The target is a dodecin domain-containing protein from Gammaproteobacteria.

Target sequence: MMSVSSVSNVSAASPVSFQDALQKGYARASQTLRGIETIEIVAERANVEAGEVKEYVVDLKIVFTLEK

Starting minibinder: MTEREFRLRLVDEMLRAFADMTVRGQAGVRTVEFLDRSVDPDDPNIIRQRMRLRYADGRTEIVTATARLAPDGVSSEVDRVPEPN

Predicted complex (target, then binder):
């Protein structure tokens, strides 16, 4: 039986850092999806107001296997 | 620190975060090596960073992160640079 791969796109945000946003995105994916093959970082943003970063945002593309 | 210097530090932070988390992620990537960085000749607010990804199976891949500086922040996208035939 061939494996079937599916794709999920996730955005995650943090007021602290890109690494924290990425860690949260990875953690959420791991808690909700089984059979994760890859997690690709496709985009990052830092929203700046008054000389400070107010929000770090990351976009992830997650490929995972459905095996039943 | 100037506004541009601040935004360039954010670019460095996002590229390091990309590299660290790509290696730690479940993508099969063992290393990310920073190659050339360049500023777009027509727009000083566009910066490109080429990177080499080395996979656990020994494959390598070149990808480019394109960062854009703006008054409201910084963004980047990771893409392949098309090569001429």
């Amino acid at each position: 039986m061939m494996s079937v791969s599916s794709v999920s796109n996730v955005s995650a945000a943090s007021p602290v850092s890109f690494q924290d946003a990425l860690q949260k995105g990875y953690a959420r994916a791991s808690q909700t999806l089984r059979g994760i093959e890859t997690i690709e970082i496709v985009a990052e943003r830092a929203n700046v107001e008054a000389g400070e970063v107010k929000e770090y945002v990351v976009d992830l593309k997650i490929v995972f296997t459905l095996e039943k | 620190m100037t506004e541009r210097e601040f935004r360039l530090r954010l670019v460095d932070e996002m590229l390091r975060a990309f590299a660290d988390m790509t290696v730690r992620g479940q993508a099969g990537v063992r290393t990310v090596e920073f190659l050339d960085r360049s500023v777009d000749p027509d727009d000083p607010n566009i910066i490109r960073q080429r990177m080499r990804l080395r996979y656990a199976d020994g494959r390598t891949e070149i990808v480019t992160a394109t960062a854009r500086l703006a008054p409201d922040g910084v963004s980047s996208e990771v893409d392949r640079v098309p090569e001429p035939n």

All structures and binding changes here come from computer predictions, not lab measurements.

The first candidate is A17→Y in binder helix 1, where the alanine rests against target F18. Predicted binding is about the same, so the baseline keeps alanine. The binder shifts to a different pose in which the tyrosine finds no steady partner, suggesting that the ring has no ready pocket here.

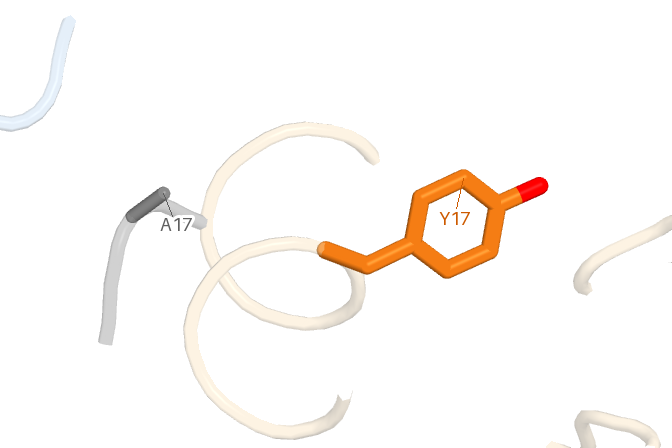
A17→Y with the old binder laid onto the new pose, old side chain gray and new orange; target residues, blue in close-ups, are too distant to be drawn. Only one of the repeated predictions is pictured each time, with dashes for its possible hydrogen bonds; the text counts only contacts that most of the models share.

V78→Y changes a residue in binder strand 4 whose backbone hydrogen-bonds to that of target V42. The modelled interface improves, and this becomes the baseline. Y78 keeps the backbone bond, lies against target I41, V42, A43 and E44, and hydrogen-bonds to E44. Tyrosine probably suits this strand because its ring covers nonpolar surface while its hydroxyl can engage a carboxylate.

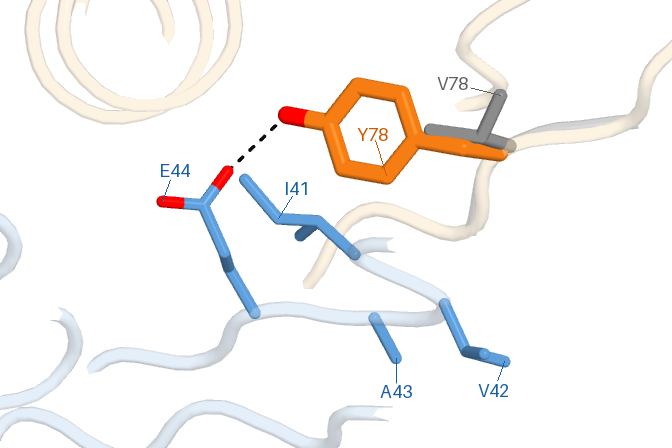
V78→Y beside target I41, V42, A43 and E44.

In helix 1, M21→L replaces a methionine touching target L22. The candidate is neither a better nor a poorer predicted binder, so M21 stays. Leucine reaches target Q19, L22 and I41, while binder A17 loses its contact with target Q19. Either hydrophobic side chain seems adequate.

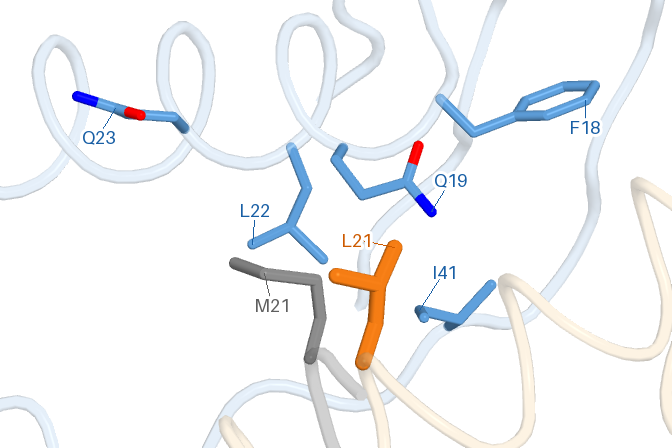
M21→L with target F18, Q19, L22, Q23 and I41.

V74→E puts a charge into strand 4, where the valine pairs through its backbone with target A46. The modelled interface deteriorates sharply, and the mutation is dropped. The pose changes, leaving E74 without a stable target contact. Glutamate favors strands less than valine does and is costly to bury, either of which could upset the pairing.

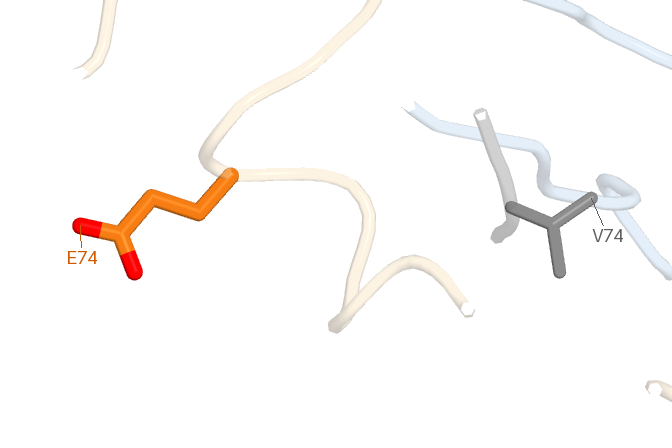
V74→E with the old binder laid onto the new pose and no target residue near enough to draw.

Next is M14→R, at a helix 1 position that contacts target F18 and E44. This is a far poorer predicted binder, so the baseline retains M14. The binder cannot be placed reliably, which leaves no new contacts to interpret. Arginine might look like a partner for target E44, but the site probably needs methionine's uncharged packing against the target's F18 ring.

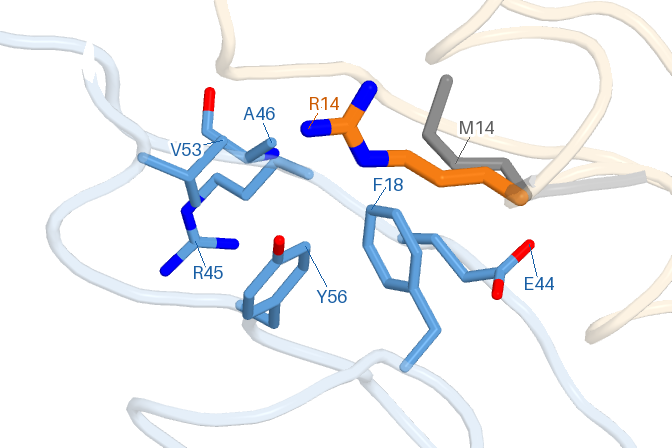
M14→R laid onto the earlier pose, with target F18, E44, R45, A46, V53 and Y56.

S76→I alters a strand 4 serine that shares a backbone hydrogen bond with target E44. The mutation is expected to help and joins the baseline. I76 makes the same bond, and the contact changes appear in helix 1. Binder L10 gains target A46 and binder M14 gains target R45 and A46, while binder E13 and A17 let go of target F18 and Q19, respectively. A β-branched, hydrophobic residue may steady the strand and adjust how the helix sits.

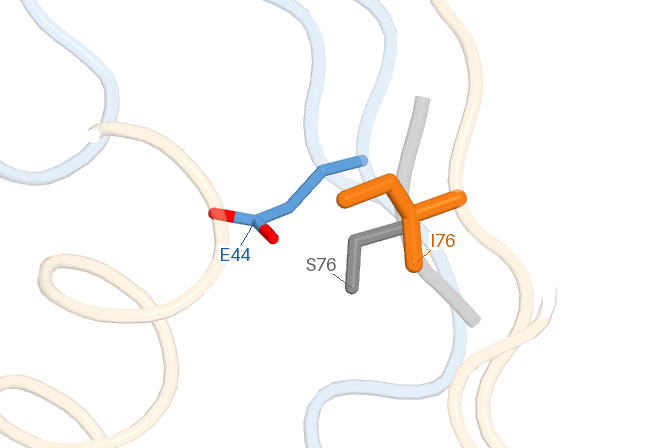
S76→I opposite target E44.

A17→H returns to the binder alanine next to target F18. The modelled interface holds level, and alanine again remains. Histidine touches target F18 and Q19 and hydrogen-bonds to E44, so the extra contacts do not explain the outcome. Perhaps they only repay the cost of stripping water from polar groups.

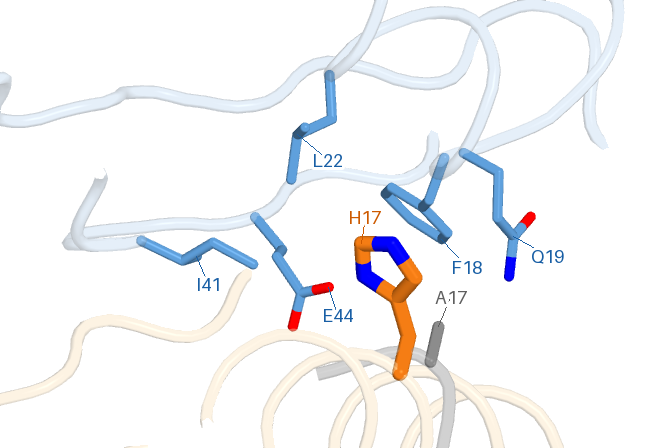
A17→H among target F18, Q19, L22, I41 and E44.

G25→Y adds a side chain at the end of helix 1, where glycine has no consistent contact with the target. The result is a better predicted binder and the new baseline. Y25 settles against target L22 and I39 and pairs with the I39 backbone. The following binder loop engages too: Q26 meets target E40, and A27 both touches and hydrogen-bonds to target T38, although binder S75 loses target R45. The ring likely anchors the helix end, extending the interface along the target strand.

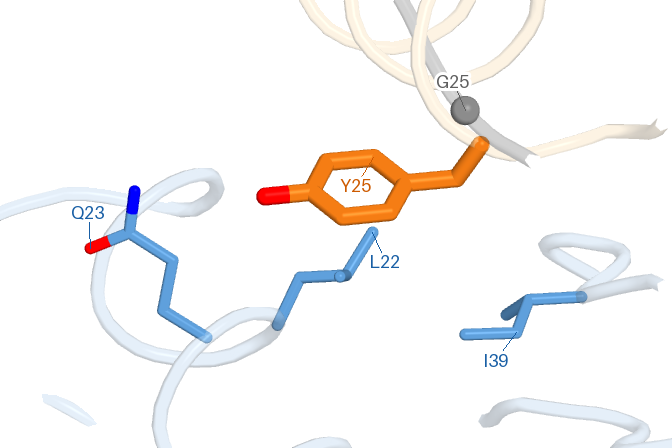
G25→Y with target L22, Q23 and I39.

E77→A trims a strand 4 glutamate that only grazes target V42 and A43. It is expected to make little difference and is not kept. Alanine is just as marginal a contact. Side chains alternate sides along a strand, so this one probably points away from the face used by binder I76 and Y78.

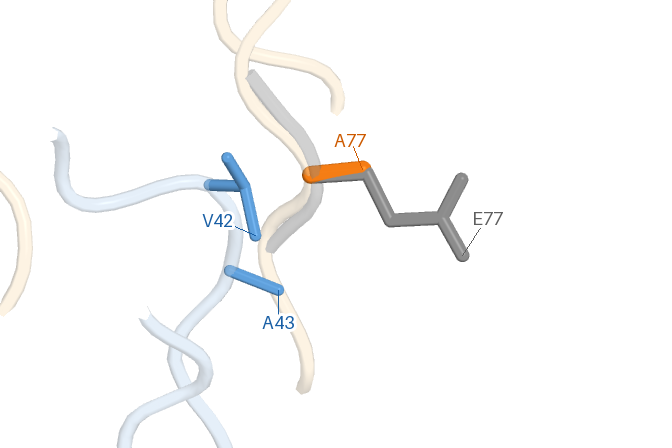
E77→A near target V42 and A43.

With D20→V, helix 1 loses an aspartate that brushes target Q19. Predicted binding is essentially unchanged, and D20 stays. Valine makes no lasting target contact, so the position seems too peripheral for added hydrophobicity to count.

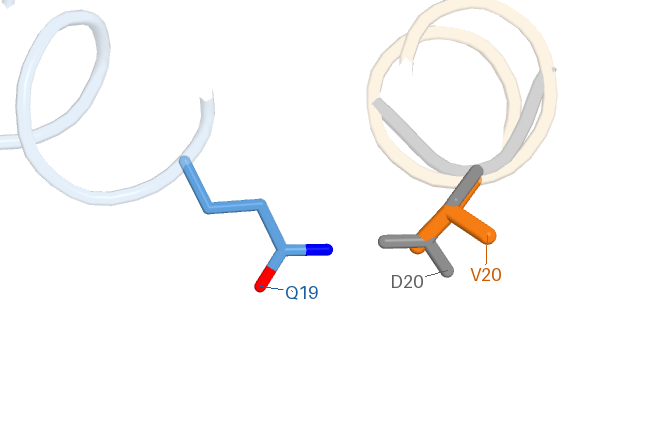
D20→V near target Q19.

The binder has its own F18, in helix 1 against target I41, and F18→K swaps that ring for a charged chain. The candidate is a comparable predicted binder and is not carried forward. Lysine still lies against target I41 and hydrogen-bonds to its backbone. Meanwhile binder Y78 loses its contact with I41, and binder R80 loses its hydrogen bond to I41 and sits near the like charge of target K61. Lysine's long aliphatic stem may stand in for the ring, with the other changes roughly cancelling.

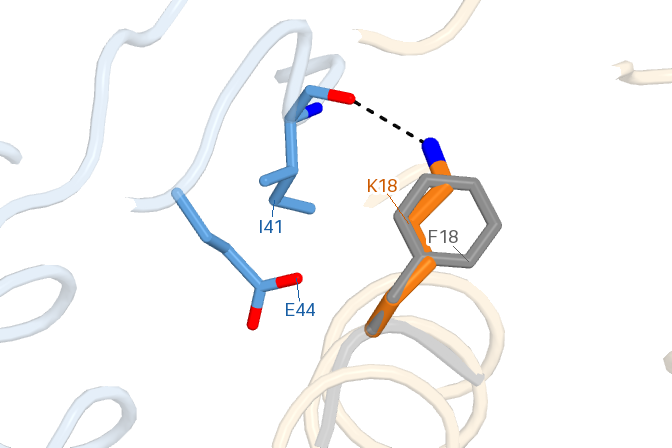
Binder F18→K with target I41 and E44.

R80→V replaces a strand 4 arginine that lies against target E40, forms a salt bridge with it and hydrogen-bonds to the target I41 backbone. The modelled interface neither improves nor deteriorates, so R80 remains. Valine has no steady hold on the target, and binder Y78 loses target I41, but binder D20 now hydrogen-bonds to target Q19 and binder S75 regains target R45. These gains may compensate, or the salt bridge may be worth little, as is common near solvent.

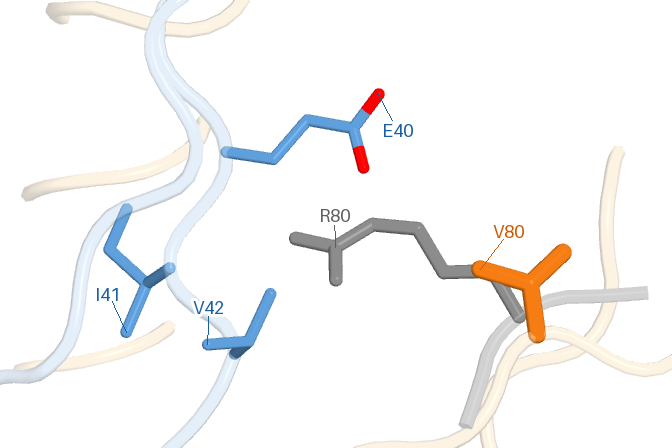
R80→V with target E40, I41 and V42.

Y25→P exchanges the binder tyrosine that sits on target L22 and I39 and pairs with the I39 backbone. This is expected to hurt, and the baseline keeps Y25. Proline fails to engage the target, and the binder's Q26 and A27 lose their contacts with target E40 and T38. Like glycine, proline offers no aromatic ring for this hydrophobic patch, which may be why neither holds the loop in place. It also lacks a backbone NH and can distort a helix end.

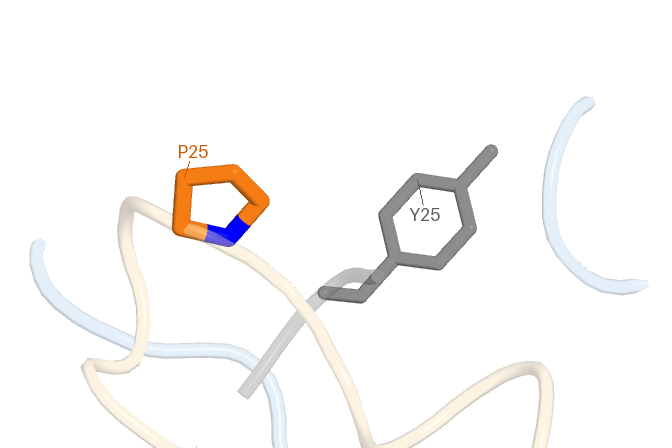
Y25→P with the old binder laid onto the new pose and no target residue within drawing range.

Early in helix 1, F6→V shrinks a side chain that leans on target V48 and G51. Predicted binding stays about level, and F6 is retained. Valine no longer reaches either residue consistently, suggesting that this edge contact contributes little.

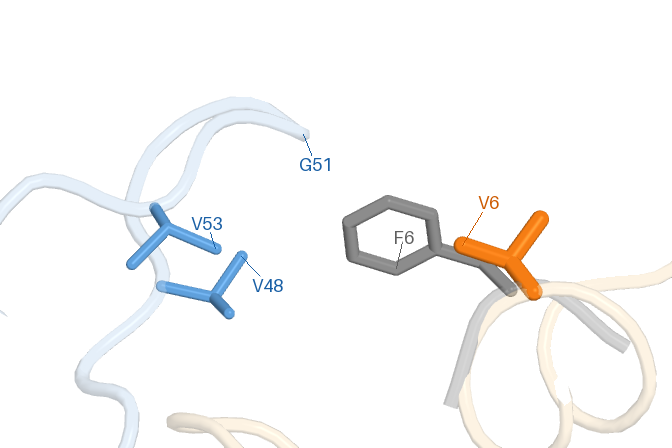
F6→V with target V48, G51 and V53.

I76→V shortens the strand 4 isoleucine paired with the backbone of target E44. The modelled interface is much the same, so isoleucine stays. Valine preserves the backbone bond. This fits the idea that isoleucine's advantage over serine comes from a hydrophobic, strand-favoring shape, which valine shares.

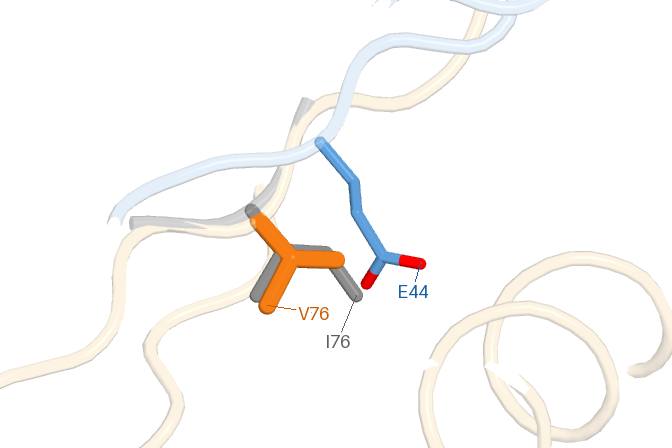
I76→V opposite target E44.

D72→Q removes a charge from the binder loop before strand 4, where aspartate makes a backbone hydrogen bond with target V48. The mutation is expected neither to help nor to hurt and is left out. Glutamine makes the same bond, presumably because it depends little on the side chain.

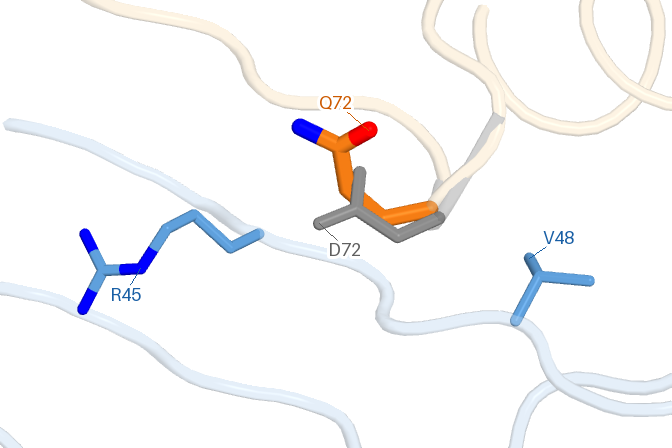
D72→Q with target R45 and V48.

The best design overall carries V78→Y, S76→I and G25→Y. It is a far better predicted binder than the start, and its interface is modelled with confidence.

Final sequence: MTEREFRLRLVDEMLRAFADMTVRYQAGVRTVEFLDRSVDPDDPNIIRQRMRLRYADGRTEIVTATARLAPDGVSIEYDRVPEPN

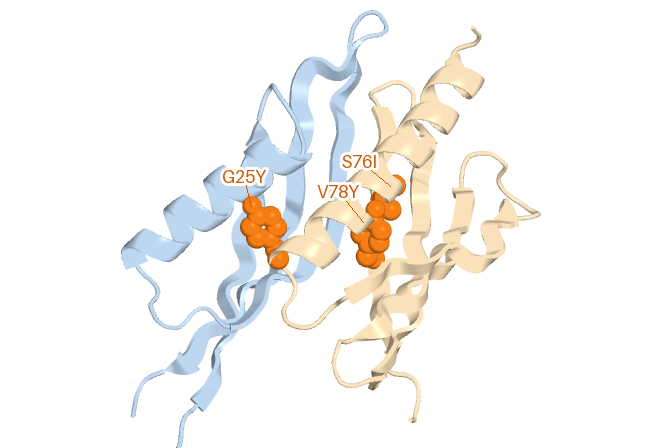
The whole final complex, target pale blue and binder pale orange, with the side chains that differ from the start as orange spheres.

For this target, the predictions favor a binder that pairs with its strand and packs a helix alongside. Binder positions 72, 74, 76 and 78 make backbone hydrogen bonds to target V48, A46, E44 and V42, respectively. The favored side chains are valine at 74, isoleucine or valine at 76, and tyrosine at 78 to cover target I41 through E44. On the binder helix, the predictions favor methionine at 14 against target F18, methionine or leucine at 21 against target L22, and tyrosine at 25 against target L22 and I39.

The mutations to avoid are arginine at binder position 14 and glutamate at 74, which carry large predicted penalties, and proline at 25. Binder positions 6, 17, 18, 20, 72, 77 and 80 each tolerate the single mutations tried, even where a hydrogen bond or salt bridge comes or goes. Overall, the predictions favor secure strand pairing and well-placed hydrophobic packing over extra polar contacts alone.